Researcher: The surface to be covered combines short helices, strands and loops on a gamma-butyrobetaine hydroxylase-like N-terminal domain-containing protein from a Poribacteria bacterium.

The target sequence is: MNEYQPVEIRRLSNSLFIQWKDGIESECTYRILRQNCPCARCDALRIEKNPLQILPSEEYWEELQIVNIQKVGKYAIRIQWSDGHKTGIYTYDFLRELIEL

The starting minibinder, 93 residues long, is: SIRIRTNLRVLGHTLTLSFEPESEDEVAADFLMEFDDALEENGLEVDNVKIVTGNPIEIIVTLDGGDRYRITIRFLDLNEFSADKIEITLEPA

In silico complex, binder last:
Amino acid sequence: MNEYQPVEIRRLSNSLFIQWKDGIESECTYRILRQNCPCARCDALRIEKNPLQILPSEEYWEELQIVNIQKVGKYAIRIQWSDGHKTGIYTYDFLRELIEL
Amino acid sequence: SIRIRTNLRVLGHTLTLSFEPESEDEVAADFLMEFDDALEENGLEVDNVKIVTGNPIEIIVTLDGGDRYRITIRFLDLNEFSADKIEITLEPA
């Protein structure tokens, strides 16, 4: 059985908390989650490395919140962000690996 | 938004999907939610999903029992967001 199944997912003040079925507990900041959004547009932006790109302010990151989380089957969540971004599907395997970094 | 309808064959079942994404960026997410629902309606469950971004977007789905499929979502015209410019195919992987 896949040990990367969450038992509980909670939104904290600036991070997402996950309790996994294997007993491990993980916490990932919203900044890290958003910076690593796996959707096509975000991935393309990371690859382009445009030097004229305007980077978000520290206030943007401090204010960033998760507005909604939807389960996608038994393998992922879809996250809607306070900046209007809602295109990312985060698989549990992806979340587990991202948090361990 | 646009309405996308497609039929996919998985293990002898015909899955009819209908969803209304607001933009190209939402197509894969909305597809997967409908795809997962359609599988469950036919007694099938997803074990794992891997998504490779780009154009086309490739989604590798492994079902409980080990059967594996490659779903391709291709945007045929990046200047026109319409159902007839989005091609969705499924084949064994």

Modeller: All structures and binding effects here are computed predictions, not experimental measurements. Each design is built on and compared with the best so far, which we call the template.

Researcher: What is the verdict on Val46Ile+Val49Ala+Thr53Ser?

Modeller: Predicted to be beneficial, so this becomes the template. The starting binder has no reliable placement, whereas this one settles with Ile46 against target Tyr75 and Ser53 against the target's helical Ala40, Asp43 and Ala44. Between these two loop residues, Ala49 on the third strand grazes target Tyr75 and Thr91. The side chains may simply fit better, but no single substitution can take the credit.

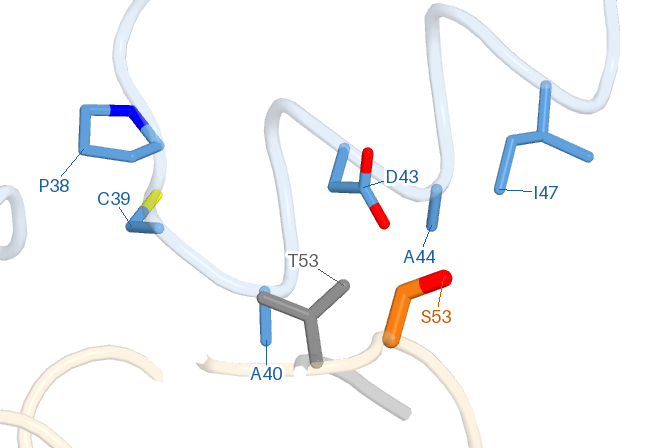
Thr53Ser, with the old side chain gray, the new one orange, and target residues including Ala40, Asp43 and Ala44 blue. Here and below, any dashes link polar atoms that lie close in one sampled model; the text goes by what most predictions agree on, which may be fewer bonds.

Researcher: After Ser18Asp, how well does the design bind?

Modeller: About as well as before, by prediction, and the template stays. Neither side chain at this second-strand position keeps in contact with the target, which probably explains why the added charge matters little.

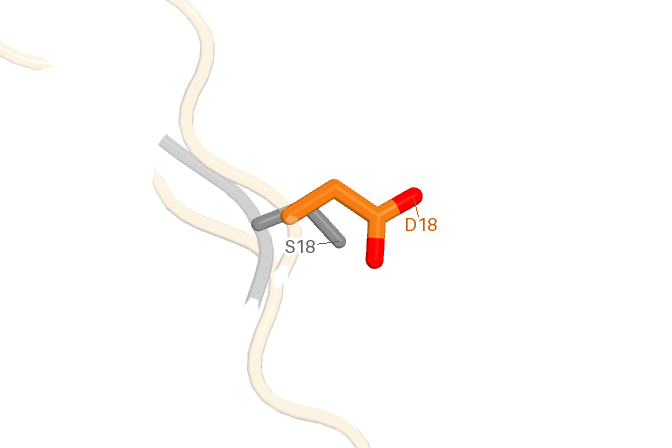
Ser18Asp, with no target residue near enough to draw.

Researcher: What does Asn48Glu+Ala49Glu+Ile51Met do to binding strength?

Modeller: Predicted strength falls sharply. On the template's third strand, Asn48 brushes target Thr91 and Asp93, Ala49 skims target Tyr75 and Thr91, and Ile51 rests on target Ala40. The variant has no dependable binding position. New negative charges near target Asp93 could be repelled, though the added bulk or methionine's shape could also be responsible.

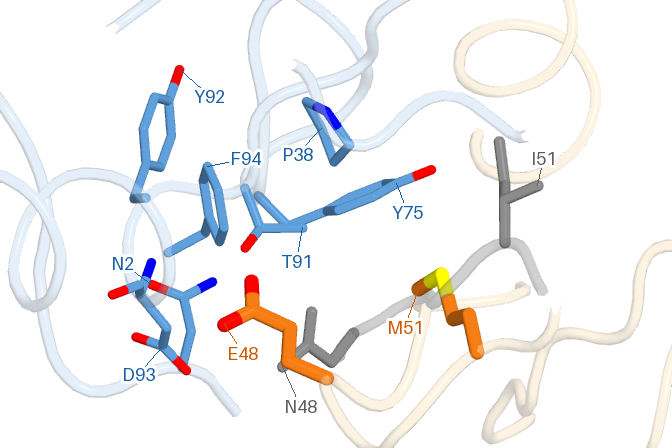
Ile51Met and Asn48Glu laid onto the template's pose, near target residues including Pro38, Tyr75, Thr91 and Asp93.

Researcher: Does the Ile51Val variant bind less well than the template?

Modeller: Yes, less well in the prediction. Isoleucine lies against target Ala40, and with valine the binder's placement becomes uncertain. Valine keeps the branching but loses a carbon, so it may fall short of that small hydrophobic patch.

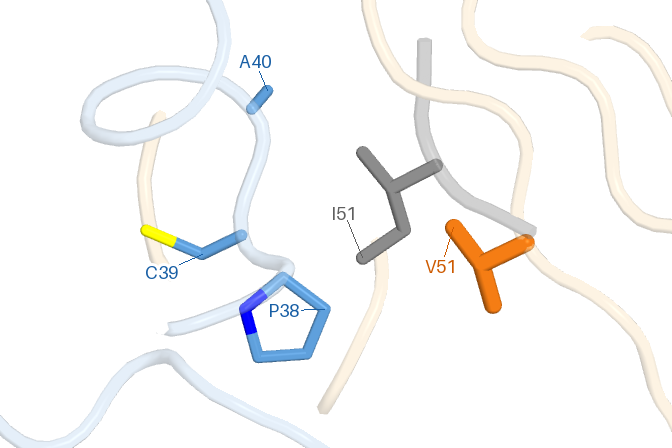
Ile51Val beside target Pro38, Cys39 and Ala40.

Researcher: Does Asp30Glu reduce binding?

Modeller: No, predicted binding holds, and the template keeps Asp30. Either acid reaches from the binder's first helix to form a salt bridge with target Arg78. Arginine's flexible side chain plausibly absorbs the difference in length.

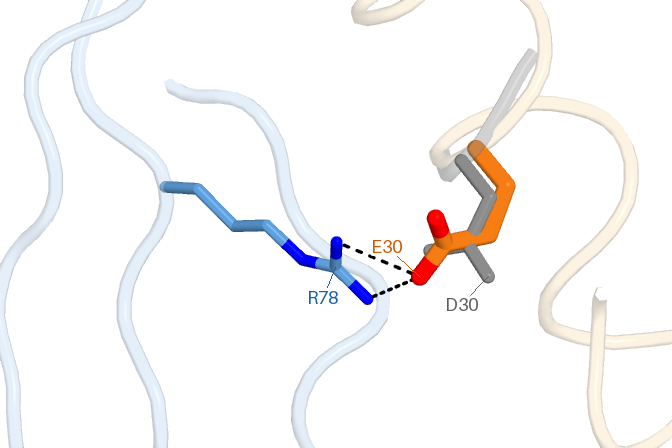
Asp30Glu beside target Arg78.

Researcher: And the verdict on Ala29Gln?

Modeller: Detrimental, as modelled. Ala29, on the same helix, nestles against target Thr87 and Ile89, while the glutamine variant finds no convincing fit. A methyl group probably lets the helix approach closely where a longer, polar side chain lacks room.

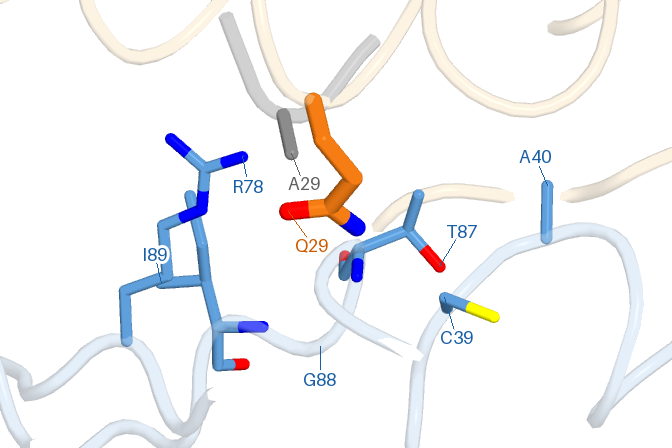
Ala29Gln among target residues including Thr87, Gly88 and Ile89.

Researcher: How well does the binder do after Glu26Phe+Asp36Met+Ser53Glu?

Modeller: It is expected to bind far less well. In the template, helix residue Glu26 lies against target Lys86 and Thr87 and pairs with the lysine's charge. Asp36 hydrogen-bonds to the backbone of target Gly73, and Ser53 sits against the target helix. The variant cannot be placed reliably. Phenylalanine and methionine cannot replace those polar interactions, and Glu53 might be repelled by target Asp43, but this design does not separate the effects.

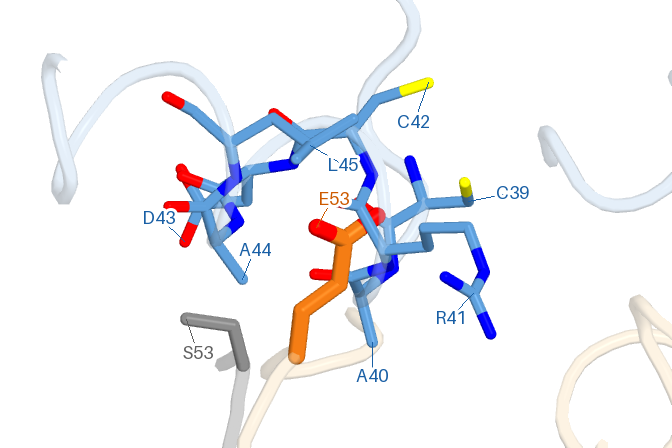
Ser53Glu laid onto the template's pose, with target residues including Ala40, Asp43 and Ala44.

Researcher: Does the Ser53Phe variant bind less well than the template?

Modeller: Yes, far less well by prediction. Serine fits against target Ala40, Asp43 and Ala44, and phenylalanine leaves no clear binding arrangement. I infer that space is tight, which is consistent with the uncertain placement of the designs carrying threonine or glutamate here.

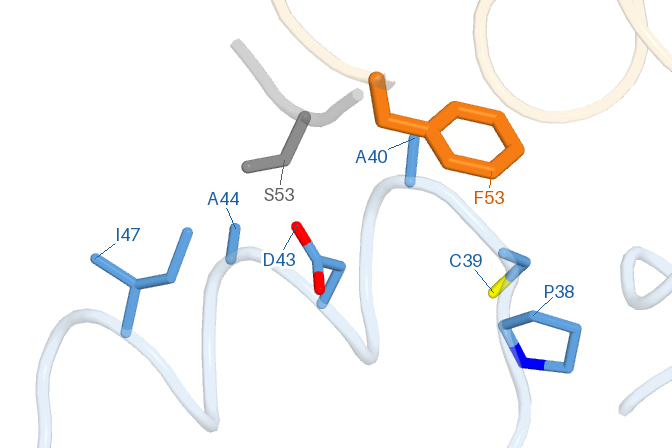
Ser53Phe facing target residues including Ala40, Asp43, Ala44 and Ile47.

Researcher: Does Glu26Gln reduce binding?

Modeller: Yes, it reduces predicted binding. Glutamate forms a salt bridge with target Lys86, and with glutamine the complex is no longer well defined. Since the two are nearly the same size, the lost charge is the likely cause.

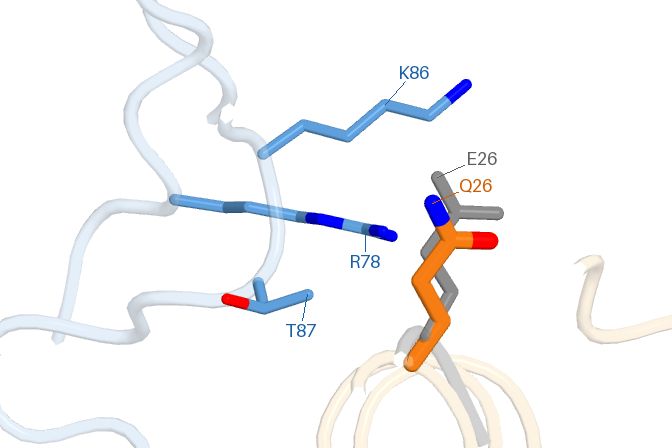
Glu26Gln near target Arg78, Lys86 and Thr87.

Researcher: What is the verdict on Glu26Trp?

Modeller: Strongly detrimental in the prediction. Glutamate's contacts with target Lys86 and Thr87 give way to an unresolved placement. Tryptophan removes the charge, as glutamine does, and adds a large ring system, which may explain the greater loss.

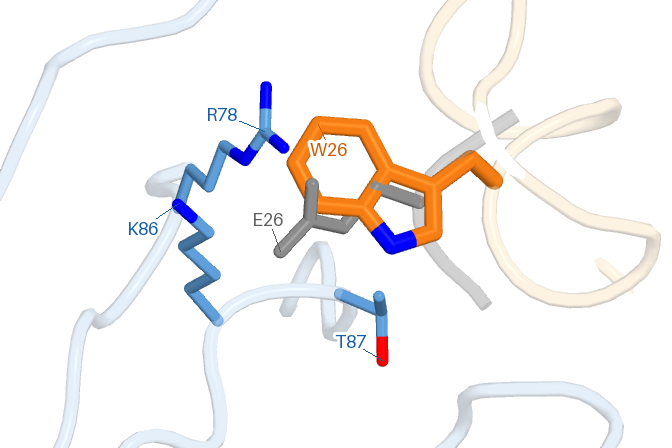
Glu26Trp near target Arg78, Lys86 and Thr87.

Researcher: After Thr16Pro+Pro21Ala+Asn79Lys, how well does it bind?

Modeller: Computed binding is about the same, so these are not carried forward. Binder position 16 is in the second strand, 21 and 79 are in loops, and none holds a target contact before or after. Proline often disrupts strands, but no clear penalty appears here.

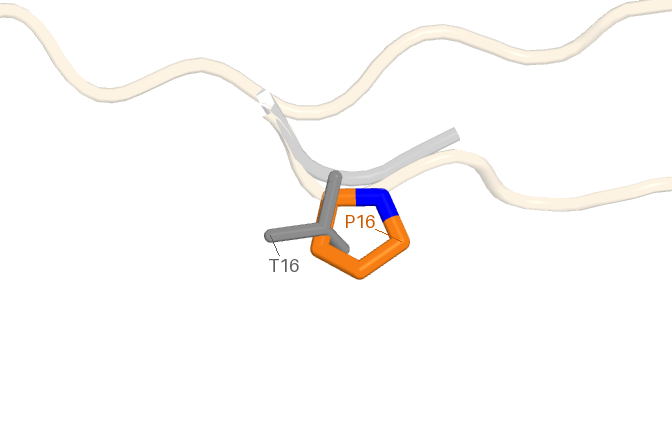
Thr16Pro, with no target residue close enough to show.

Researcher: What is the impact of Glu22Tyr+Glu26Met+Val52Leu?

Modeller: Predicted binding strength decreases greatly. The template's Glu22, in a loop, and Glu26 both form salt bridges with target Lys86, while Val52 has no lasting target contact. The variant has no trustworthy docking position. Removing both acidic partners of the lysine is a plausible cause, although a contribution from Leu52 cannot be excluded.

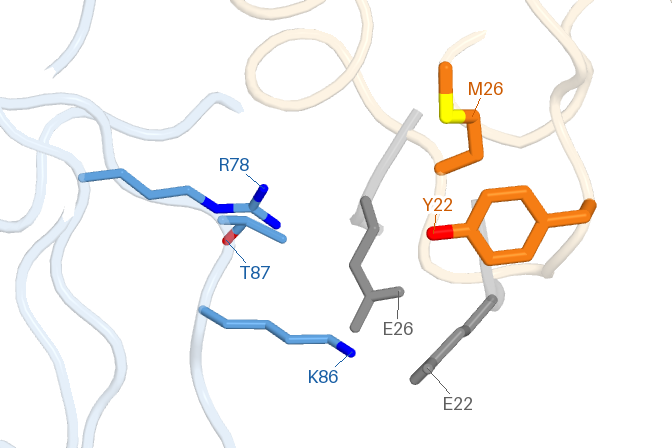
Glu26Met and Glu22Tyr with target Arg78, Lys86 and Thr87.

Researcher: Does the Asp36Thr variant bind less well than the template?

Modeller: No, it is predicted to bind far better, and it becomes the template. Aspartate's hydrogen bond to the backbone of target Gly73 is exchanged for packing against target Val72 and Tyr75 and a hydrogen bond to that tyrosine. Threonine offers both a methyl and a hydroxyl, which seems to suit this partly hydrophobic patch. Elsewhere, binder Met33 gains contact with target Ile89, and binder Asp47 and Ser53 gain backbone hydrogen bonds to target Asn2 and Asp43, respectively. That suggests the whole binder seats more snugly.

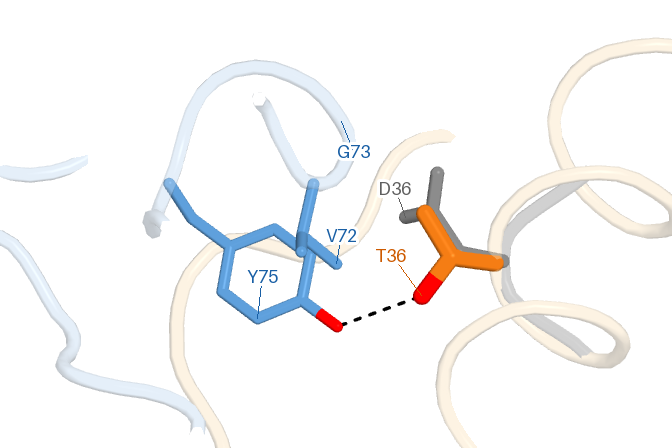
Asp36Thr beside target Val72, Gly73 and Tyr75.

Researcher: Does Ile46Trp reduce binding?

Modeller: Yes, modelled binding drops steeply. Ile46 leans on target Tyr75, whereas the tryptophan variant has no settled position. Aromatic rings can stack, but this one is probably too large for the space beside the tyrosine.

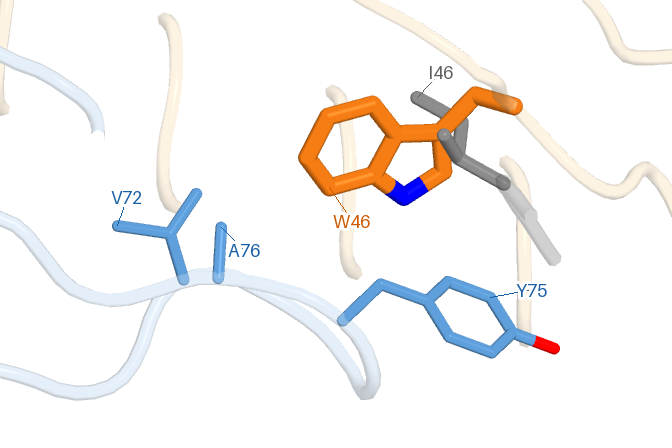
Ile46Trp beside target Val72, Tyr75 and Ala76.

Researcher: Your verdict on Ala29Ser+Asp47Glu+Ala49Gly?

Modeller: Predicted to be highly detrimental. In the template, Ala29 meets target Thr87 and Ile89, Asp47 lies along target Met1 and Asn2 and hydrogen-bonds with the latter, and Ala49 lightly touches target Tyr75 and Thr91. No reliable complex emerges for the variant. Serine adds polarity at a snug contact, glutamate may overshoot a hydrogen bond, and glycine may loosen the strand. Any of these could contribute.

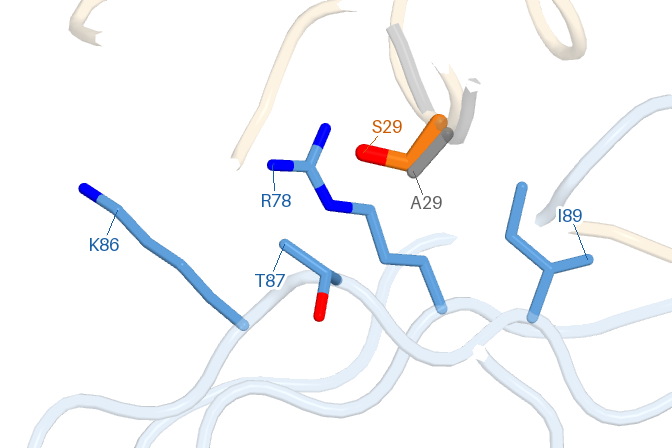
Ala29Ser with target Arg78, Lys86, Thr87 and Ile89.

Researcher: After Asp25Glu+Glu45Asp+Asp64Ile, how well does it bind?

Modeller: About as well as before in the prediction, so the template stands. On the helix, Glu25 keeps aspartate's contact with target Arg41 and adds a salt bridge. In the loops, Asp45 preserves the packing and salt bridge with target Lys74, while Ile64 loses a hydrogen bond to the backbone of target Met1. The gain and loss may cancel, or both may be minor.

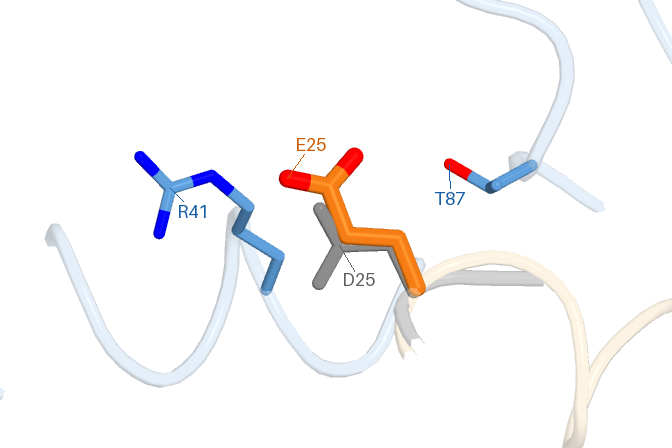
Asp25Glu near target Arg41 and Thr87.

Researcher: Which design is best overall?

Modeller: The one carrying Asp36Thr+Val46Ile+Val49Ala+Thr53Ser. It is predicted to bind far better than the start, with a confidently modelled interface.

Its sequence is: SIRIRTNLRVLGHTLTLSFEPESEDEVAADFLMEFTDALEENGLEIDNAKIVSGNPIEIIVTLDGGDRYRITIRFLDLNEFSADKIEITLEPA

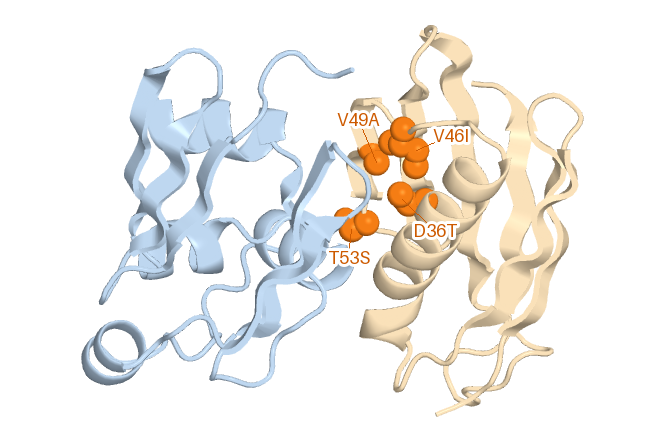
The whole final complex, with the target pale blue, the binder pale orange and side chains that differ from the start as orange spheres.

Researcher: What does this target want from a binder?

Modeller: The predictions favor closely fitting side chains bordered by acids. On the binder's first helix, they favor threonine at 36 against target Val72 and Tyr75, the clearest single gain, and a small alanine at 29, with hydrophobic Leu32 and Met33 also covering target Ile89. Along the third strand and its loops, the favored design places Ile46 on target Tyr75, Asp47 at the target's N-terminus, and Ile51 and a small Ser53 against the helix bearing target Ala40, which binder Ile57 also touches.

Binder Glu22, Asp30 and Glu45 pair with target Lys86, Arg78 and Lys74, respectively, and either acid appears acceptable at 30 and 45. Glutamate is also favored at 26, although in the final complex its steady contact is with target Thr87 alone. The predictions argue against removing that charge, shortening Ile51, or putting large side chains at 29 and 53 or tryptophan at 46.